# Reshaping a minibinder for a Clostridium DUF3783 protein

The target, a DUF3783 domain-containing protein from Clostridium: MASETEKTLLIYGFNNQEEEVLKRLSDENNLPQYKVIKDDMGETTVRDILLGKAYEKKICNLPKEKVVLFNGCEDSDVMNGMKVIKDNFNEKPIFAVVTPTSIGWKFKELLEHLMQEREWYESRKKQEKR

The starting design, an 88-residue minibinder: SSEEEKKEILELAKKVSPEELLEIIDKVKKKGPLSEEIYQAFMFIKARLKEIGDPEEALEEFFDNVSPPYKREMMKEFKKLLKEKKSQ

Computed backbone of the complex, before any changes:
Amino acid sequence: MASETEKTLLIYGFNNQEEEVLKRLSDENNLPQYKVIKDDMGETTVRDILLGKAYEKKICNLPKEKVVLFNGCEDSDVMNGMKVIKDNFNEKPIFAVVTPTSIGWKFKELLEHLMQEREWYESRKKQEKR
Amino acid sequence: SSEEEKKEILELAKKVSPEELLEIIDKVKKKGPLSEEIYQAFMFIKARLKEIGDPEEALEEFFDNVSPPYKREMMKEFKKLLKEKKSQ
């Protein structure tokens, strides 16, 4: 069942009501099933989270951000998923695609990297409006 | 410097076909974290390359539109793979 290549979403930072919205969107739009990344998984690799492996719970003080990671998805699944989810949340999630390299990263390291990327692009958008 | 390495990579890109660069793009896409913005930049460069047929110009546009830390990492991979194609 669980494998590194399984078509799945990993989600972080969604509360229970928001997860209910994601489940409904998944059913209505044929999105991949999701697995939840918990606040105490910051030192756990994306691979181990995907595989559902036992992990040591750690206080990591992870940033409060919404994250959606695509794993094992075709380009059409990724584009559709990003559009559907963006259209249904006011607070824009951070999206990324899991790669053979990033699957081995600790989730906290990946999250910090993705936040830096968002900051750069957001600051660039502000410059372009001028 | 990063600009000198970028120039070297673009000179190497002159020596490959659009089809060869598409193969290299697919390999580089797998080598690092792939944020939404970077993912879309890869999708754009592939479409752009098909439109203009010029590997050097397409790759230059790509490097101008990605974050500096990610650009440096990807430049290493592009340089490696372009050199491998040159040696064939």

The site spans a target strand around Phe95 and Val97, the following loop, and helices bearing Asp75 to Lys86 and His113 to Arg124. The binder lays a loop along the strand, with helices on either side. Below, residues numbered up to 70 are the binder's, and those from 75 onward are the target's.

All structures and binding effects here are computed, and none is measured at the bench. Each trial modifies the reference, the best design so far.

## Trial 1: Ser35 to Lys, Glu37 to Asp

Ser35 grazes Phe95, Ala96, Leu114 and Glu117, while Glu37 rests against Tyr121. Predicted affinity is much lower. Lys35 reaches Leu114, but Asp37 nearly loses Tyr121, and Lys31's backbone hydrogen bond to Thr101 disappears. Lysine may crowd the loop, though either change could be responsible.

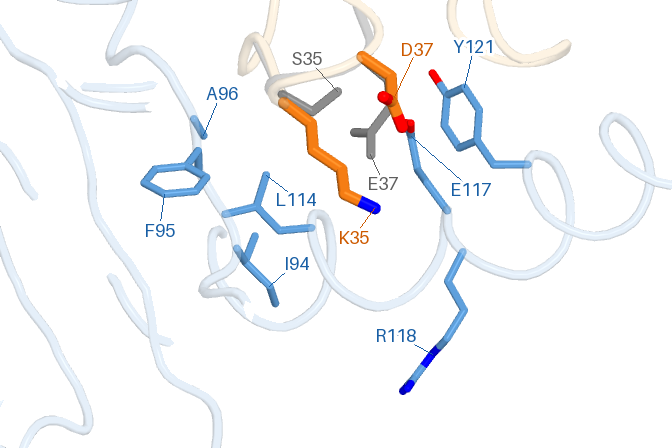
Ser35 to Lys and Glu37 to Asp near Leu114 and Tyr121, with old side chains gray, new ones orange and target residues blue. Dashes in these pictures mark polar contacts in a single prediction; a bond that most other predictions lack is treated as absent in the text.

## Trial 2: Ser35 to Tyr, Ile38 to Phe

Aromatic rings replace the small Ser35 and Ile38, which leans on Tyr121. The pair gives lower predicted affinity. Tyr35 touches Ile94, Leu114, Glu117, Arg118 and Tyr121, yet Phe38 hardly meets Tyr121 and Asn65 loses its bond to it. The added bulk may displace neighbours.

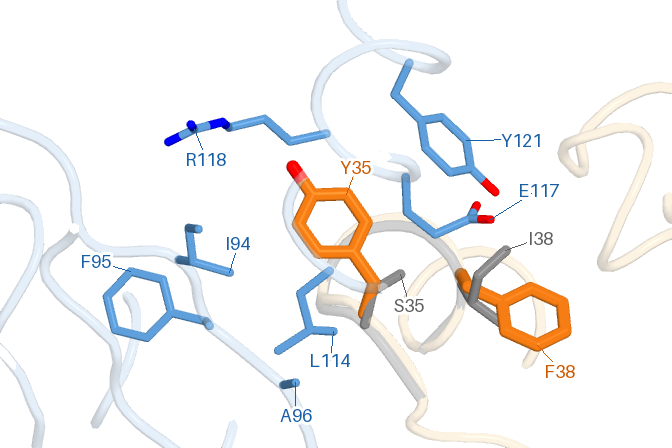
Ser35 to Tyr and Ile38 to Phe beside Leu114, Glu117 and Tyr121.

## Trial 3: Lys29 to Tyr, Pro68 to Met

Lys29 forms a salt bridge with Asp75, and Pro68 lies against Trp120. Predicted affinity is essentially unchanged. The bridge goes, Met68 only skims Trp120, and bonds to Arg124 vanish. A new hydrogen bond from Ser35 to Glu117 may partly compensate.

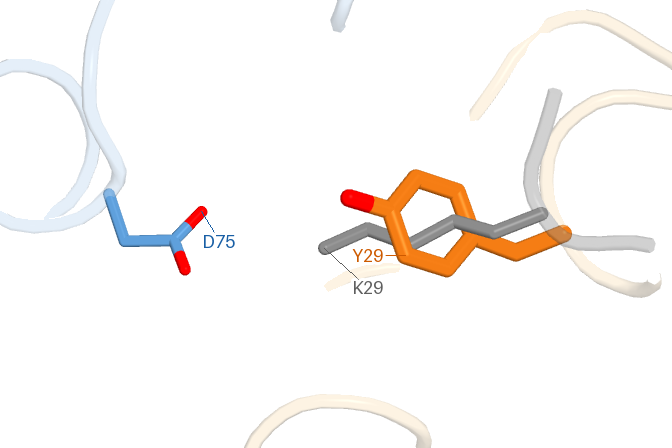
Lys29 to Tyr near Asp75.

## Trial 4: Glu36 to Asp

Glu36 touches Met82 and Phe95, bonds backbone to backbone with Phe95, and pairs with Lys86. Shortening it leaves predicted affinity far lower. Asp36 keeps everything but the salt bridge, suggesting that the charge needs glutamate's reach.

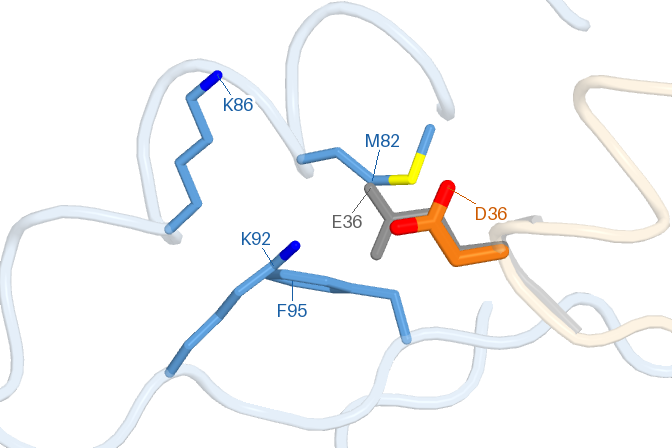
Glu36 to Asp among Met82, Lys86 and Phe95.

## Trial 5: Pro33 to Tyr

Pro33 sits against Trp105 and His113. With tyrosine, predicted affinity stays about level. The ring adds contact with Leu110 and hydrogen bonds to Glu117 and the Leu114 backbone, while Asn65 releases Arg124. There is evidently room here, but filling it brings no clear gain.

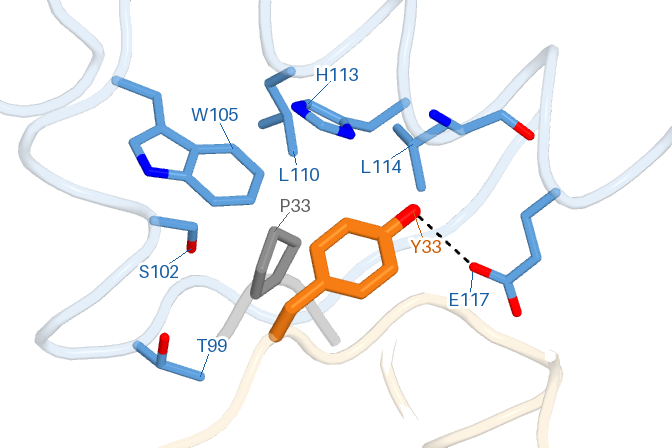
Pro33 to Tyr beside Trp105, His113 and Glu117.

## Trial 6: Glu36 to Leu

The glutamate that pairs with Lys86 now becomes hydrophobic. The result is much lower predicted affinity. Like aspartate, leucine retains Met82 and Phe95 but lacks the salt bridge, strengthening the inference that this charge pair matters.

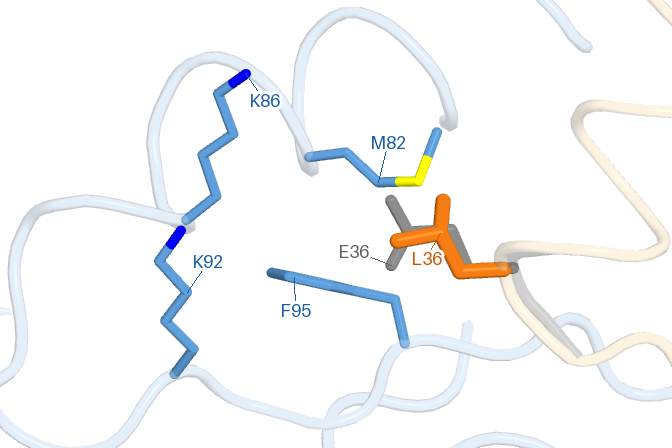
Glu36 to Leu near Met82, Lys86 and Phe95.

## Trial 7: Glu37 to Gln, Met43 to Gln

Glu37 contacts Tyr121, and Met43 contacts Asp75. Predicted affinity is higher, and both changes enter the reference. Gln37 stays on Tyr121, while Gln43 largely withdraws from Asp75. The contacts offer little explanation; shedding a charge beside a ring, or a hydrophobic group beside an acid, might help.

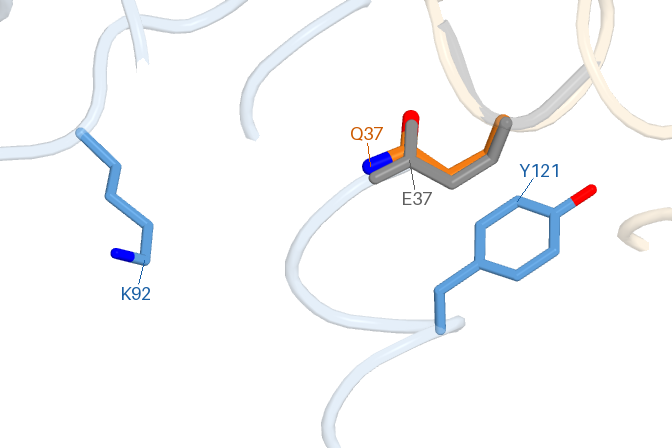
Glu37 to Gln with Lys92 and Tyr121.

## Trial 8: Lys30 to Tyr, Asp64 to Ile

Lys30 rests on Pro100 and bonds through its backbone to Thr101; Asp64 now only brushes Arg124. Predicted affinity comes out far lower. The binder cannot be placed reliably, so neither change can be assigned a structural cause.

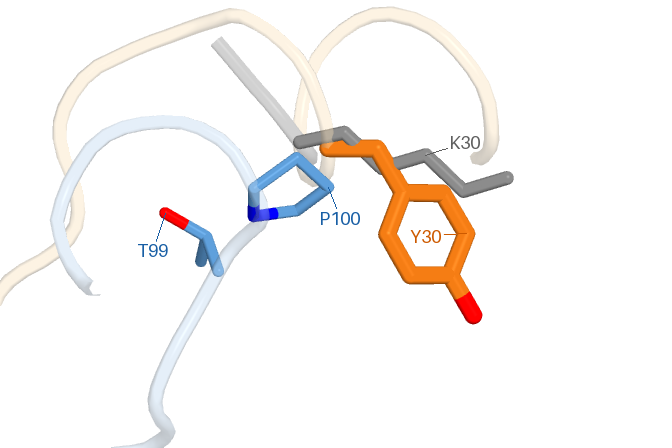
Lys30 to Tyr near Thr99 and Pro100, with the variant overlaid on the earlier pose.

## Trial 9: Leu34 to Ile

Leu34 lies against Val97 and Thr99, its backbone bonded to Val97's. The isomer has lower predicted affinity. Ile34 preserves the bond and the Thr99 contact but no longer nestles against Val97, so the position of the branch seems to matter.

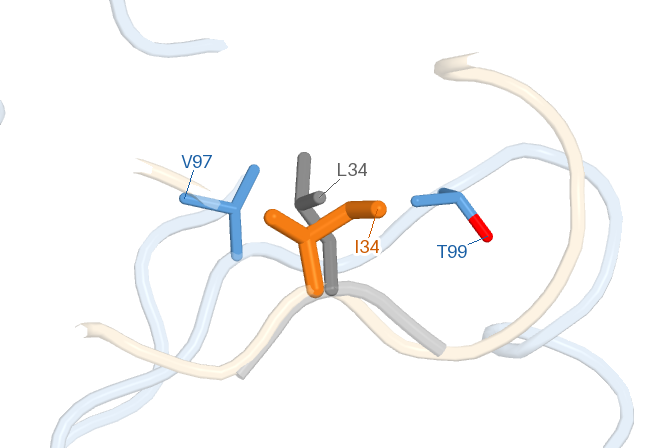
Leu34 to Ile beside Val97 and Thr99.

## Trial 10: Ser35 to Lys, Ile38 to Leu

In the current reference, Ser35 hydrogen-bonds to Glu117, and Ile38 skims Glu117 and Tyr121. Predicted affinity is much lower, with no dependable binding pose. Both Lys35 variants fare badly, which casts suspicion on lysine, although it is never tested alone.

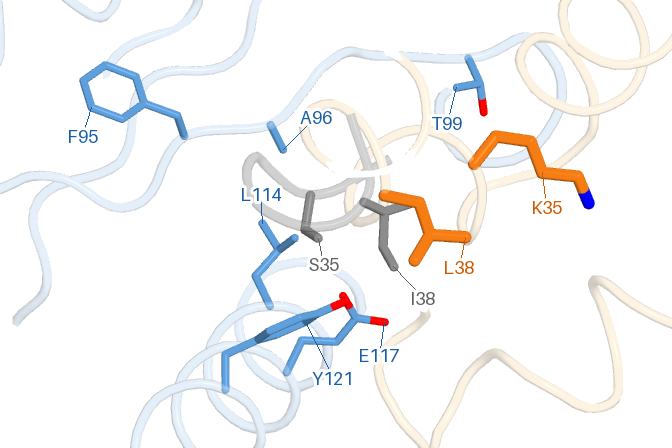
Ser35 to Lys and Ile38 to Leu near Glu117 and Tyr121, overlaid on the earlier pose.

## Trial 11: Tyr39 to Met, Tyr70 to His

Tyr39 hydrogen-bonds to Asp75 and covers Val78, Met79, Met82 and Val97; Tyr70 scarcely reaches Glu117. Together the changes give lower predicted affinity. His70 bonds to His113 and Glu117, but Met39 gives up Asp75 and Met79. Losing tyrosine's ring and hydroxyl plausibly outweighs the gain.

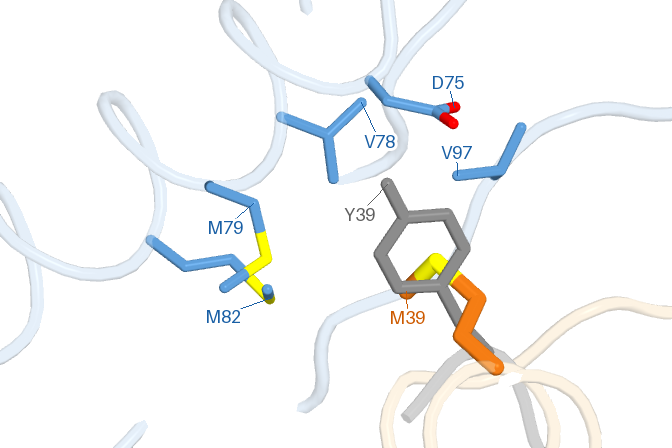
Tyr39 to Met among Asp75, Val78, Met79 and Met82.

## Trial 12: Gln40 to Met, Tyr70 to Gln

Gln40 touches Met79, and Tyr70 remains at the fringe of Glu117. This pair has higher predicted affinity and is carried forward. Met40 gives Met79 a hydrophobic partner, Gln70 hydrogen-bonds to His113 and Glu117, and Glu36 gains a salt bridge to Lys92. Both substitutions suit their surroundings, and their contributions cannot be separated.

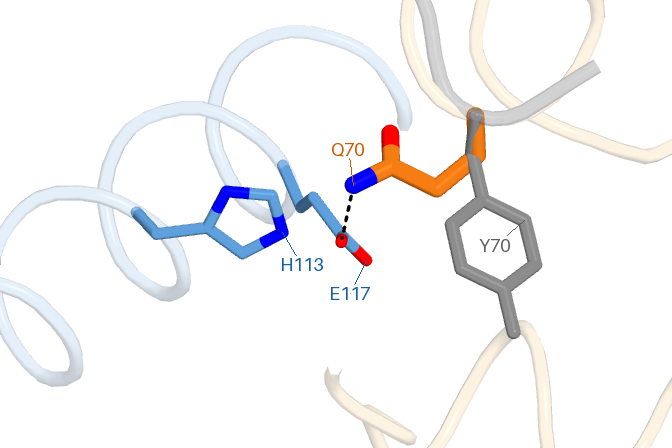
Tyr70 to Gln beside His113 and Glu117.

## Trial 13: Gly32 to His, Leu34 to Ala

Gly32 bonds through its backbone to Thr99, while Leu34 spans Val97 and Thr99. Predicted affinity is far lower. The backbone bonds survive, but Ala34 loses Thr99, and Glu36 parts from Lys86 and Lys92. Either change might shift the loop enough to disturb those bridges.

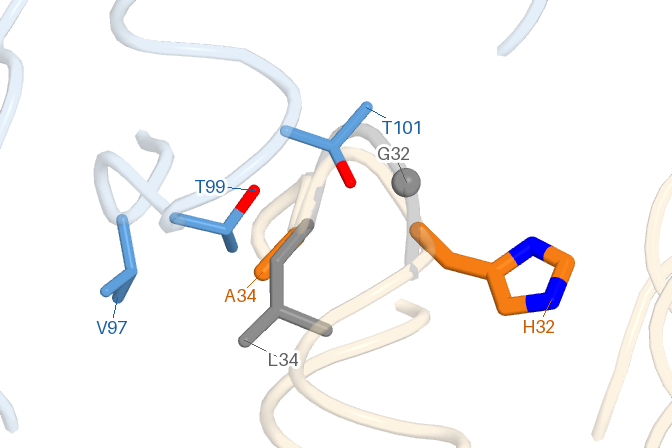
Gly32 to His and Leu34 to Ala near Val97, Thr99 and Thr101.

## Trial 14: Leu34 to Ser

The leucine covering Val97 and Thr99 becomes small and polar. Predicted affinity is lower for this variant. Ser34 retains only the backbone bond to Val97, suggesting that strand pairing needs support from a well-fitted hydrophobic side chain.

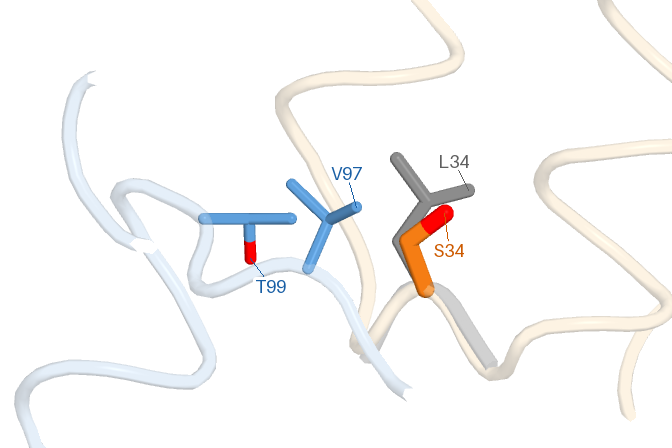
Leu34 to Ser beside Val97 and Thr99.

## Trial 15: Gly32 to Val

Gly32 offers only its backbone bond to Thr99. Valine gives higher predicted affinity and joins the reference. The bond persists, and Glu117 trades Gln70 for Ser67 as a hydrogen-bond partner. Val32 adds no target contact of its own, so it may act by stiffening the loop.

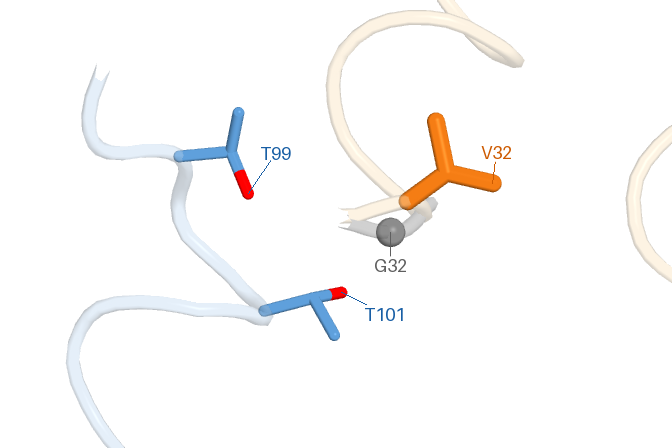
Gly32 to Val near Thr99 and Thr101.

## Trial 16: Val66 to Leu

Val66 lightly touches Trp120, Tyr121 and Arg124. With the longer side chain, predicted affinity is lower. Leu66 finds no lasting contact, while Asn65 loses its bond to Tyr121 and Ser67 its bond to Glu117. Valine may help position this loop.

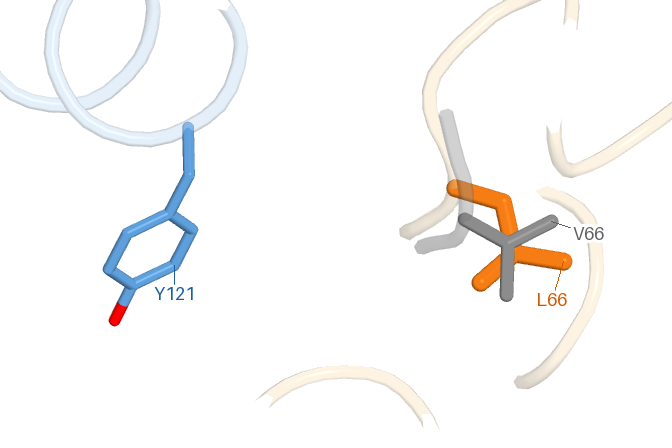
Val66 to Leu near Tyr121.

## Trial 17: Pro33 to Ala, Ser35 to Thr

Pro33 meets Trp105 and His113, and Ser35 lies against Glu117. Much lower predicted affinity follows. Thr35 keeps Glu117, but Ala33 loses both of proline's partners. That exposed patch is a plausible cause, though threonine may contribute.

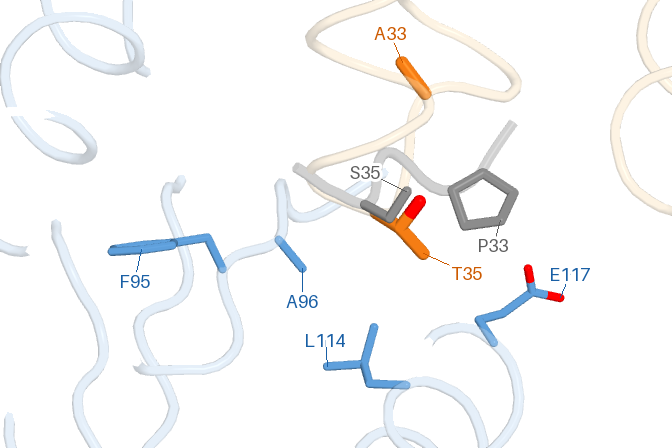
Pro33 to Ala and Ser35 to Thr near Leu114 and Glu117, with the old binder overlaid on the new pose.

## Trial 18: Lys30 to Thr, Pro68 to Trp

Lys30 contacts Pro100 and Thr101, and Pro68 rests on Trp120. Predicted affinity is lower. Thr30 keeps its partners and adds a backbone bond to Thr101, whereas Trp68 hardly engages Trp120 and Asp64 releases Arg124. Position 68 looks the likelier cause, although methionine was tolerated there in another pair.

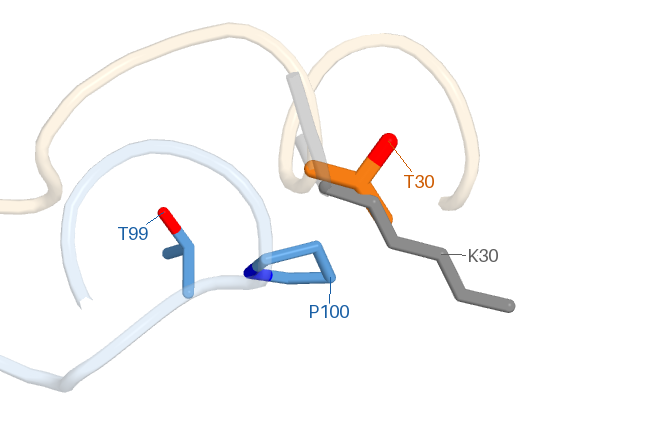
Lys30 to Thr beside Thr99 and Pro100.

## Trial 19: Pro33 to Val

Valine replaces the proline against Trp105 and His113. Predicted affinity is about the same, so the reference stands. Val33 keeps both contacts and adds Leu110. As with tyrosine, covering this patch seems to matter more than proline's ring itself.

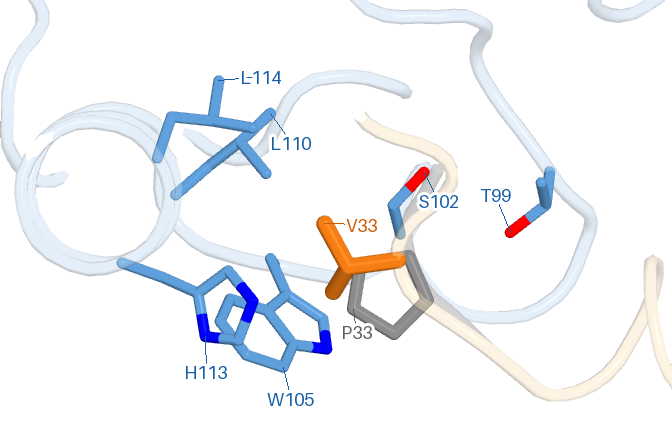
Pro33 to Val among Trp105, Leu110 and His113.

## The final design

The best design comes from trial 15: SSEEEKKEILELAKKVSPEELLEIIDKVKKKVPLSEQIYMAFQFIKARLKEIGDPEEALEEFFDNVSPPQKREMMKEFKKLLKEKKSQ

It carries Gly32 to Val, Glu37 to Gln, Gln40 to Met, Met43 to Gln and Tyr70 to Gln. Its predicted affinity is much higher than the starting design's, and its interface is modelled with confidence.

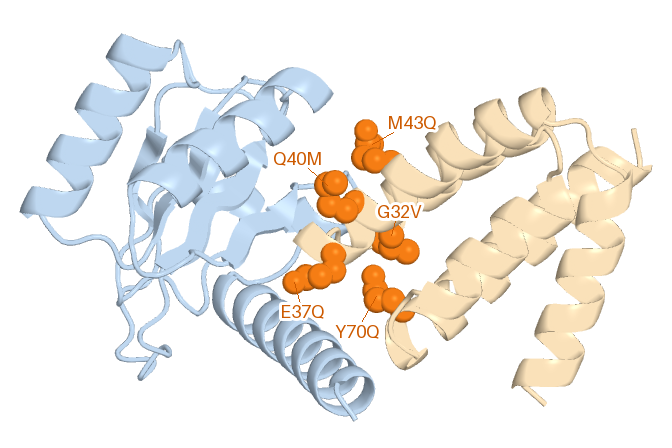
The final complex, with the target pale blue, the binder pale orange and changed side chains as orange spheres.

## What this target wants

The predictions favor a binder whose backbone, from positions 30 to 36, hydrogen-bonds along the target from Thr101 back to Phe95. Position 36 needs glutamate, apparently to reach Lys86, and position 34 prefers leucine against Val97 and Thr99. Valine improves on glycine at 32, while proline, valine or tyrosine can cover Trp105 and His113 from 33. Val66 is best retained.

Paired changes give more tentative support to a small serine at 35, tyrosine at 39 facing Asp75, methionine at 40 against Met79, and neutral glutamines at 37, 43 and 70.

The predictions argue against shortening Glu36 or making it hydrophobic, shrinking or rebranching Leu34, and probably placing lysine at 35 or alanine at 33. Large aromatic replacements bring no predicted gain, even where they touch more of the target.